A binder for this site on a bacterial DUF1330 domain-containing protein faces a chemically mixed surface. A helix presents phenylalanine and proline beside serine, glutamine and charged residues, and the nearby strands add both hydrophobic and basic side chains. The problem is to cover the nonpolar groups while leaving the polar ones with suitable partners. All structures and binding effects described here are computed, not measured.

The target sequence is: MSKYSIIVDGKFQEGYEKHFPEYSQTVRDYLSKHKGVVIRRQKIIKTLYGNRFPDLVMLIDFPSKEVAESIFFAKEYLDIIPLREKIFKEFNMYLAPNEKI

The starting minibinder, of 90 residues, is: MVSEAMRKLKEAFERYVEREGSEEAEKMRRKMERYTELHEKLRNGEEIDLEELEEIEGEIALYFYFYSDELEDLFFPVWNEVKEILKRLQ

Computed backbone of the complex, before any changes:
Amino acid sequence: MSKYSIIVDGKFQEGYEKHFPEYSQTVRDYLSKHKGVVIRRQKIIKTLYGNRFPDLVMLIDFPSKEVAESIFFAKEYLDIIPLREKIFKEFNMYLAPNEKI
Amino acid sequence: MVSEAMRKLKEAFERYVEREGSEEAEKMRRKMERYTELHEKLRNGEEIDLEELEEIEGEIALYFYFYSDELEDLFFPVWNEVKEILKRLQ
Repeated sequence: MSKYSIIVDGKFQEGYEKHFPEYSQTVRDYLSKHKGVVIRRQKIIKTLYGNRFPDLVMLIDFPSKEVAESIFFAKEYLDIIPLREKIFKEFNMYLAPNEKI
Repeated sequence: MVSEAMRKLKEAFERYVEREGSEEAEKMRRKMERYTELHEKLRNGEEIDLEELEEIEGEIALYFYFYSDELEDLFFPVWNEVKEILKRLQ
């Protein structure tokens, strides 16, 4: 039962592929440690309207708002950011409630 | 001389391709076959093209990332085997 989610979109760097295994393993381990569950992960193949052109979107559920708000500012995550920057030239993260509408 | 990790990955991957039947999954079969060859050569101490290895690893990792959590989980032990071998060669 999750009440809050992090929504991510990102656009890949040139040459990101060679760094991707390290990145994906690192982030998967980090999310698992903090009980983050990837609910949806989508490759974006085309922007139909607008001026943003991300390559992926992701929805990650967390057990609480406090966990979701904190883990991406912790030292351990900040140490991952340089690797993330080898993967993404644009990276955006949003907090959203996961309640029924 | 396929490692246990690679054997598990290959078995799960073949089941995946059989279930999916997609053109994309079939393309990944070729990449997996080549990756298996490079992995085996590296484990046996044979020279390989490291740029080709890195490219194929990335392509495989990215595919599993988007399309199968199970295959991604099985891939990481294989990839870690490669990292450990390359580390010792330095």

Its third and fourth helices face the target. Each trial edits the baseline, the best design so far.

The first trial puts tryptophan in place of His39, on the binder's second helix, where it has no steady contact with the target. If this edit is made, the binder is predicted to bind about equally well. Tryptophan finds no partner either, and the edit is not kept.

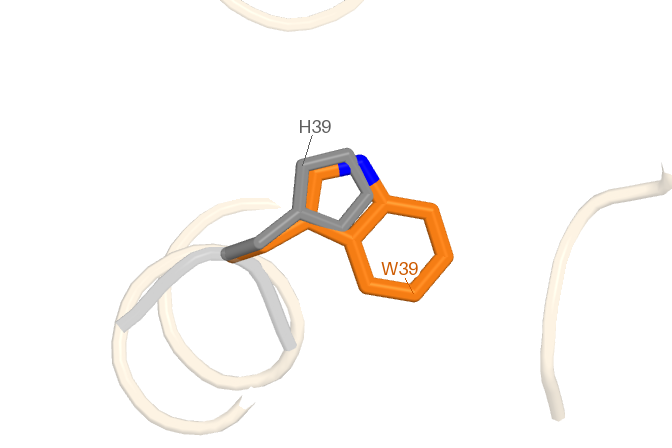
Tryptophan (new side chain, orange) in place of His39 (old, gray), with no target residue (blue in other close-ups) near enough to draw. Here and below, any dashes link polar atoms that lie close in one sampled model; only those that persist from model to model count as bonds in the text.

The second trial puts methionine in place of Tyr65, a third-helix residue that lies against the target's Phe20, Ser24 and Arg41 and hydrogen-bonds to that arginine. With this edit in the binder, predicted affinity falls sharply. Methionine retains contact with Phe20 and Arg41, including a backbone hydrogen bond, but loses Ser24 and the other bond to Arg41. A flexible chain probably fills this space less well than a ring. Tyrosine stays.

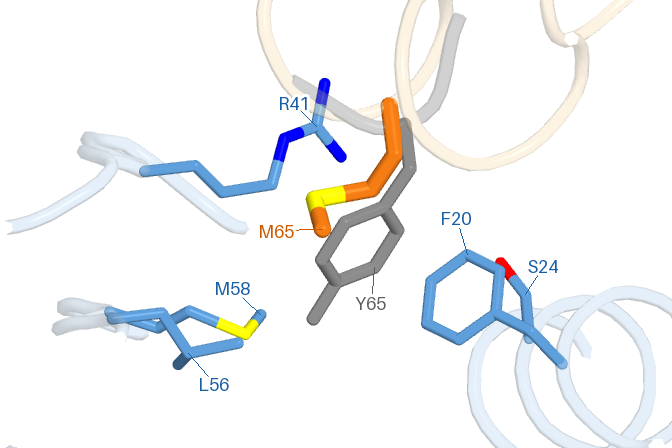
Methionine in place of Tyr65, with target Phe20, Ser24 and Arg41.

On the fourth helix, the next trial puts phenylalanine in place of Trp79, which covers the target's Pro21, Glu22 and Gln25. One would expect this variant to bind more tightly than the baseline. The smaller ring keeps Pro21 and Glu22, while the binder's Phe75 now reaches Pro21 and its Lys83 hydrogen-bonds to Gln25. Less bulk may let these neighbors settle against the target. Phe79 is carried forward.

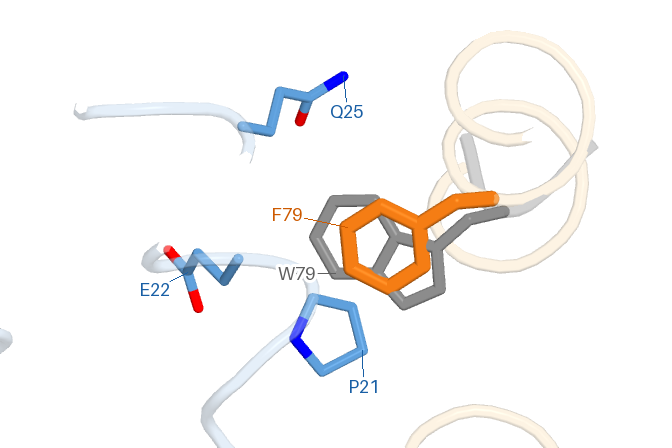
Phenylalanine in place of Trp79, with target Pro21, Glu22 and Gln25.

Two edits follow together: phenylalanine in place of Tyr65 and tyrosine in place of Phe76. Tyr65 touches the target's Phe20, Ser24 and Arg41, and Phe76 its Ser24, Gln25 and Arg28. If both are made, modelled binding stays about the same. Phe65 trades Ser24 for the target's Leu56 and Met58, while Tyr76 meets Pro21 and Gln25 and hydrogen-bonds to Ser24. The hydroxyl at position 65 may be dispensable, although the edits could offset each other. Neither is kept.

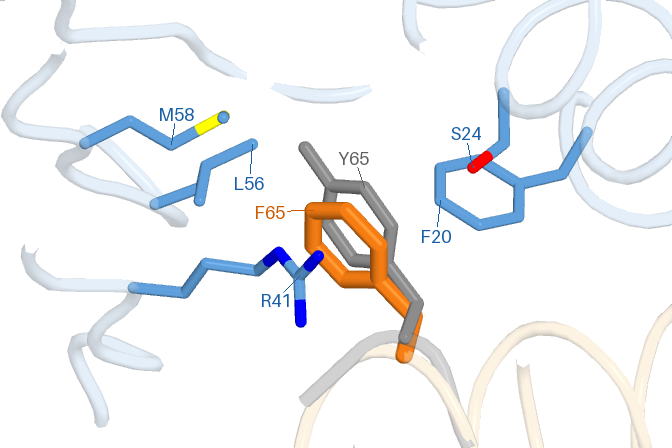
Phenylalanine in place of Tyr65, with target Phe20, Ser24, Arg41, Leu56 and Met58.

The fifth trial puts glutamine in place of Glu54 and isoleucine in place of Glu55, on the third helix. Glu54 grazes the target's Lys18, and Glu55 has no lasting partner. When this pair enters the binder, predicted affinity rises. Both new residues only brush the target's Glu17 and Lys18. Removing negative charge near Glu17 may help, but neither edit can be credited alone. Both join the baseline.

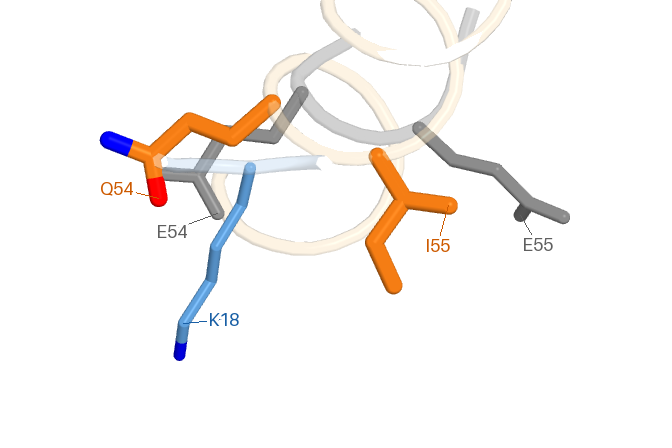
Glutamine in place of Glu54 and isoleucine in place of Glu55, with target Lys18.

Next comes histidine in place of Leu62, which rests on the target's Tyr16 and Phe20. One would expect this variant to bind far more weakly. Histidine keeps both partners, reaches the target's Phe12 and hydrogen-bonds to Tyr16. The added contacts probably fail to repay the cost of taking a polar ring out of water and into an aromatic patch. Leucine stays.

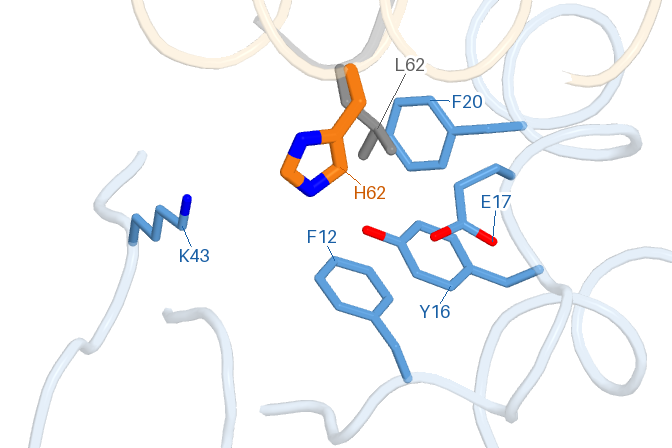
Histidine in place of Leu62, with target Phe12, Tyr16 and Phe20.

The seventh trial puts glutamine in place of Glu72, which forms salt bridges from the fourth helix to the target's Arg28 and Arg41. If this edit is made, the binder is predicted to bind about as well. Glutamine merely skims the target's Ser24 and Arg41, suggesting that the bridges bring little net benefit, as is common where water competes. The baseline is unchanged.

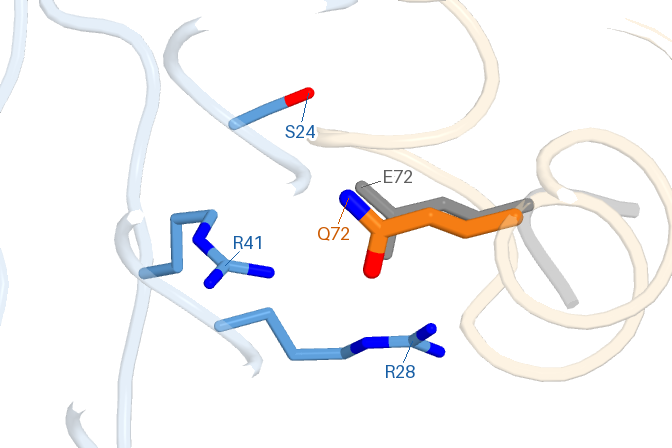
Glutamine in place of Glu72, with target Ser24, Arg28 and Arg41.

Back on the third helix, aspartate goes in place of Ala61, which touches the target's Pro21. With this edit, computed affinity rises. Aspartate lies against the target's Phe20 as well and hydrogen-bonds to its Ser24. Polar contacts shift elsewhere, with the binder's Asp69 gaining a salt bridge to the target's Arg28. A short hydrogen-bond acceptor seems well matched to the serine hydroxyl, and Asp61 is carried forward.

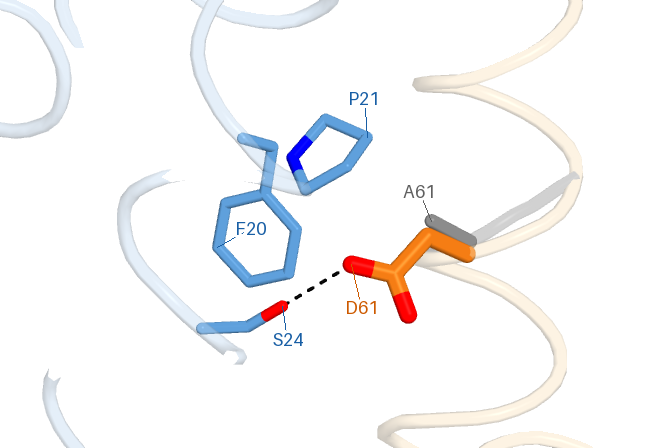
Aspartate in place of Ala61, with target Phe20, Pro21 and Ser24.

The ninth trial puts threonine in place of Glu72, which now hydrogen-bonds to the target's Ser24 and pairs with its Arg28. One would expect binding about as tight as the baseline's. Threonine makes no steady contact, though the binder's Lys83 regains a bond to the target's Gln25. Again the glutamate appears optional, but the edit is not kept.

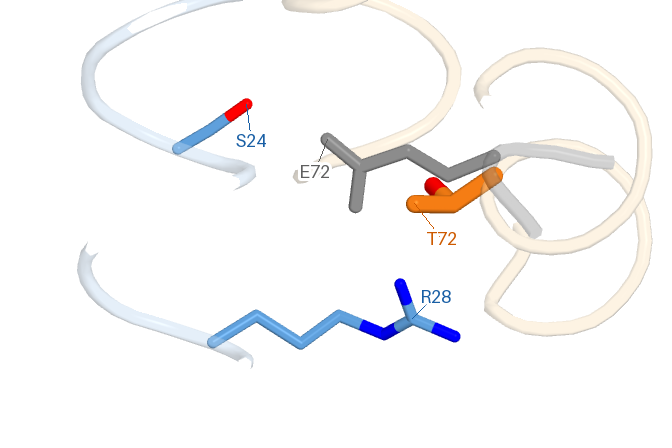
Threonine in place of Glu72, with target Ser24 and Arg28.

Arginine then goes in place of Asp61, the partner of the target's Phe20, Pro21 and Ser24. If this edit is made, predicted binding is far worse. Arginine preserves those contacts but brings positive charge close to the target's Arg28, and the binder's Asp69 loses its bridges to Arg28 and Arg41. Repulsion is the likely cause. Aspartate stays.

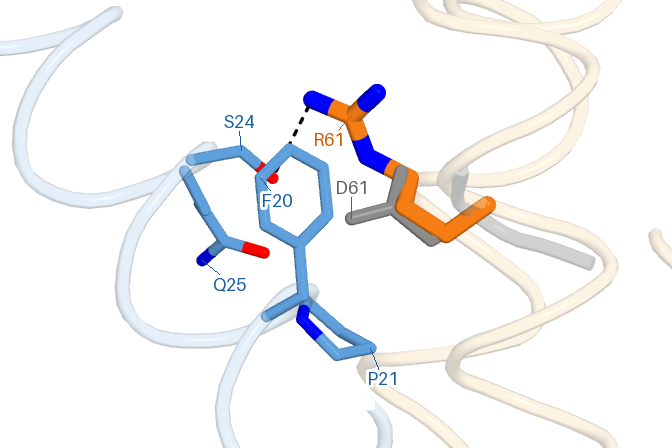
Arginine in place of Asp61, with target Phe20, Pro21, Ser24 and Gln25.

The eleventh trial returns to methionine in place of Tyr65, which still meets the target's Phe20, Ser24 and Arg41. When the edit is put into this baseline, predicted affinity falls. Contact with Ser24 again disappears, and the binder's Asp69 loses its bridge to the target's Arg28. A loss in both backgrounds suggests that the ring matters, and tyrosine remains.

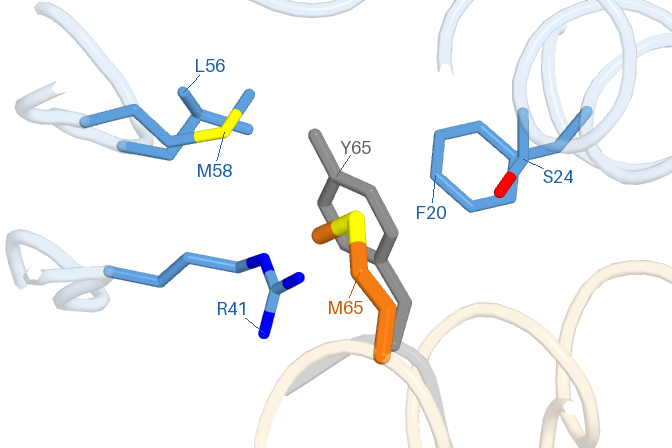
Methionine in place of Tyr65, with target Phe20, Ser24, Arg41, Leu56 and Met58.

Next is tyrosine in place of Glu57, a third-helix residue just within reach of the target's Pro21. One would expect much weaker binding from this variant. Tyrosine settles on Pro21, but the binder's Phe75 loses that proline and its Asp61 loses the target's Phe20. The large ring may crowd out a better arrangement. The edit is dropped.

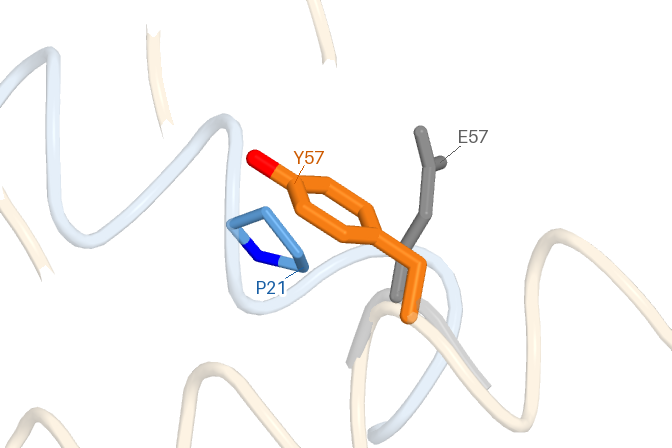
Tyrosine in place of Glu57, with target Pro21.

The thirteenth trial combines glutamate in place of Ile55, which brushes the target's Glu17 and Lys18, with leucine in place of Phe79, which covers its Pro21 and Glu22. If both are made, the binder is predicted to bind far worse. Glu55 has no stable partner, leucine holds only Pro21, and the binder's Gln54, Asp61 and Phe75 all lose packing. The restored charge, the missing ring or both could be responsible. Neither edit is kept.

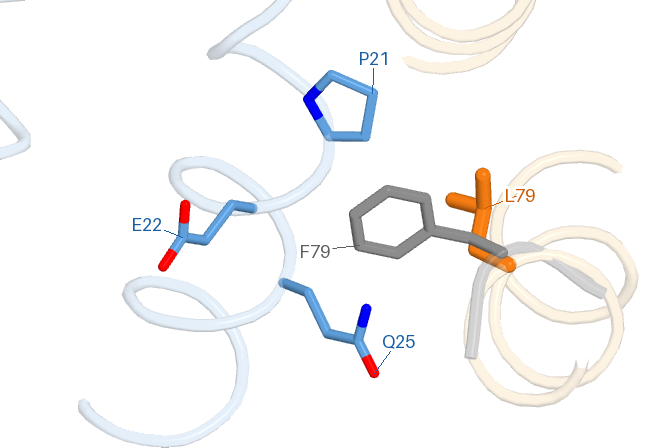
Leucine in place of Phe79, with target Pro21, Glu22 and Gln25.

Another trial puts asparagine in place of Asp61, beside the target's Phe20, Pro21 and Ser24. With this edit, modelled affinity roughly holds. The amide keeps the packing and the hydrogen bond, although the binder's Asp69 loses its salt bridges. Size and hydrogen bonding thus seem more important here than negative charge. The baseline retains aspartate.

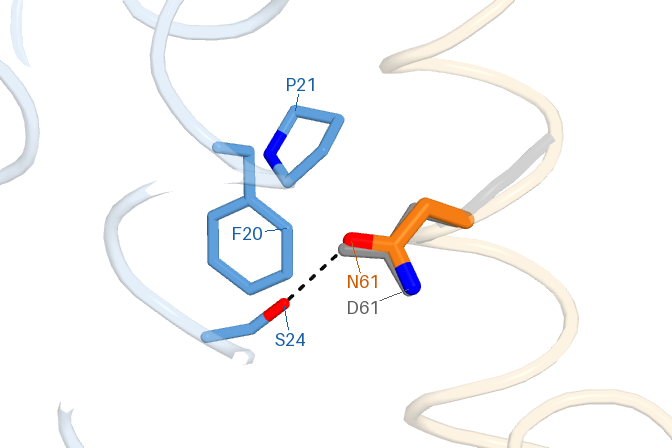
Asparagine in place of Asp61, with target Phe20, Pro21 and Ser24.

On the fourth helix, phenylalanine goes in place of Asp73, which forms a salt bridge with the target's Arg28. One would expect this variant to bind about as tightly. The ring finds no lasting contact, so the lost bridge apparently contributes little. The edit is not adopted.

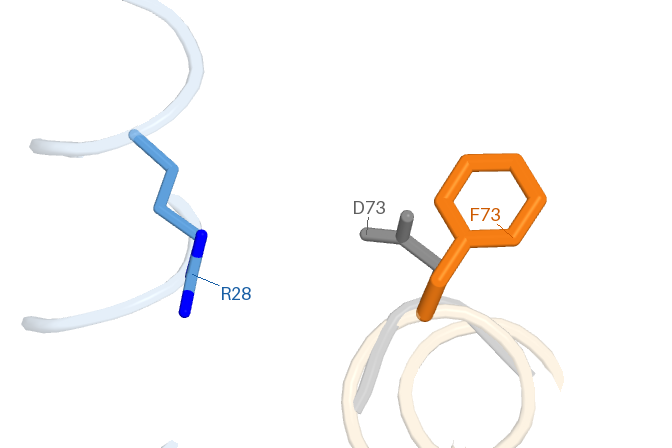
Phenylalanine in place of Asp73, with target Arg28.

The sixteenth trial puts glutamate in place of Phe76 and tryptophan in place of Phe79. The first phenylalanine lies along the target's Ser24, Gln25 and Arg28, the second over its Pro21 and Glu22. When both edits are made, predicted affinity drops steeply. Glu76 engages only Gln25, with a hydrogen bond, while Trp79 spans Pro21, Glu22 and Gln25. Losing the ring at position 76 plausibly hurts, but tryptophan is already the less favored residue at 79, so the cost cannot be apportioned. Both phenylalanines stay.

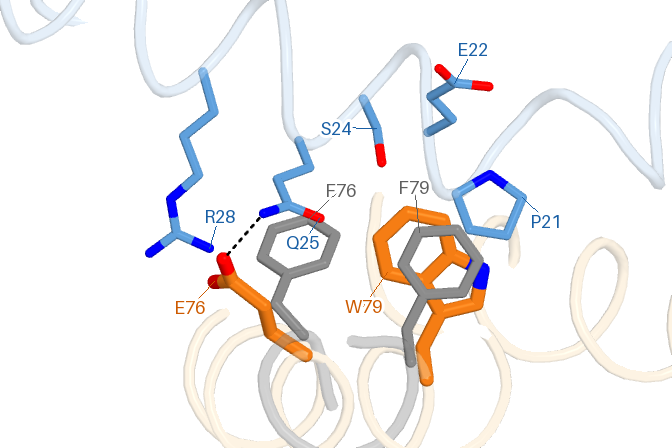
Glutamate in place of Phe76 and tryptophan in place of Phe79, with target Pro21, Glu22, Ser24, Gln25 and Arg28.

The seventeenth trial puts glutamate in place of Asp73, still paired with the target's Arg28. If this edit is made, computed binding is about equally good. The longer acid only grazes Arg28, and the binder's Asp69 and Glu72 also lose their bridges to it, again suggesting that these ion pairs matter little. The baseline stands.

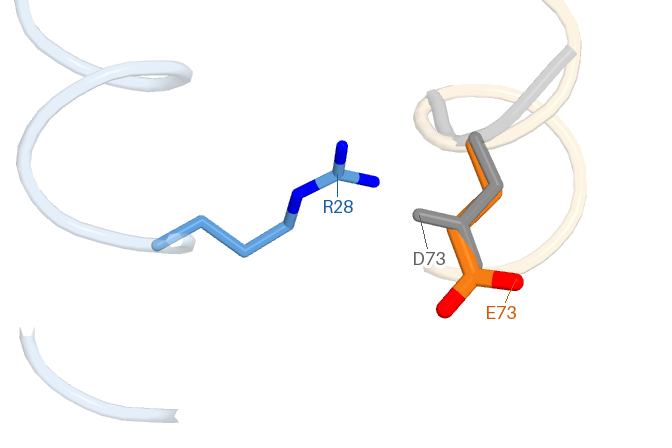
Glutamate in place of Asp73, with target Arg28.

The best design overall carries Gln54, Ile55, Asp61 and Phe79. It is predicted to bind far better than the start, through a confidently modelled interface.

Its sequence is: MVSEAMRKLKEAFERYVEREGSEEAEKMRRKMERYTELHEKLRNGEEIDLEELQIIEGEIDLYFYFYSDELEDLFFPVFNEVKEILKRLQ

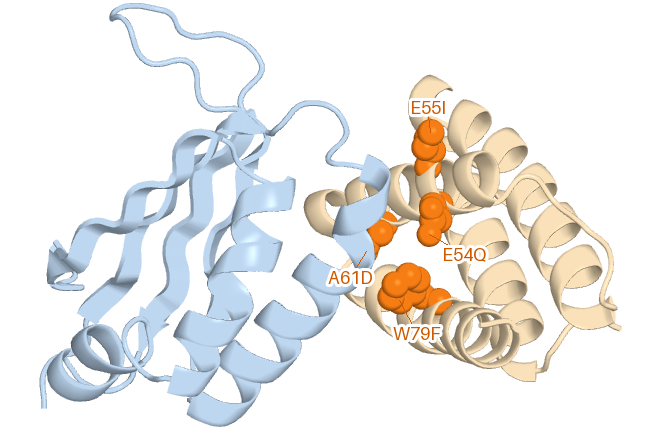
The final complex, with the target pale blue, the binder pale orange and side chains that differ from the start as orange spheres.

The predictions favor a binder that covers the target's Phe20, Pro21 and their surroundings with closely fitted side chains: leucine at binder position 62, an aromatic ring at 65, and phenylalanine over tryptophan at 79. The binder's Phe66, Phe75 and Phe76 extend this surface, though none is tested alone. Position 61 suits a short polar partner for the target's Ser24, either aspartate or asparagine, and the neutral pair at 54 and 55 is preferred to two glutamates. Positions 72 and 73 tolerate change despite their salt bridges. The predictions argue against arginine at 61, histidine at 62, methionine at 65 and a bulky tyrosine at 57, even where the new side chain adds contacts.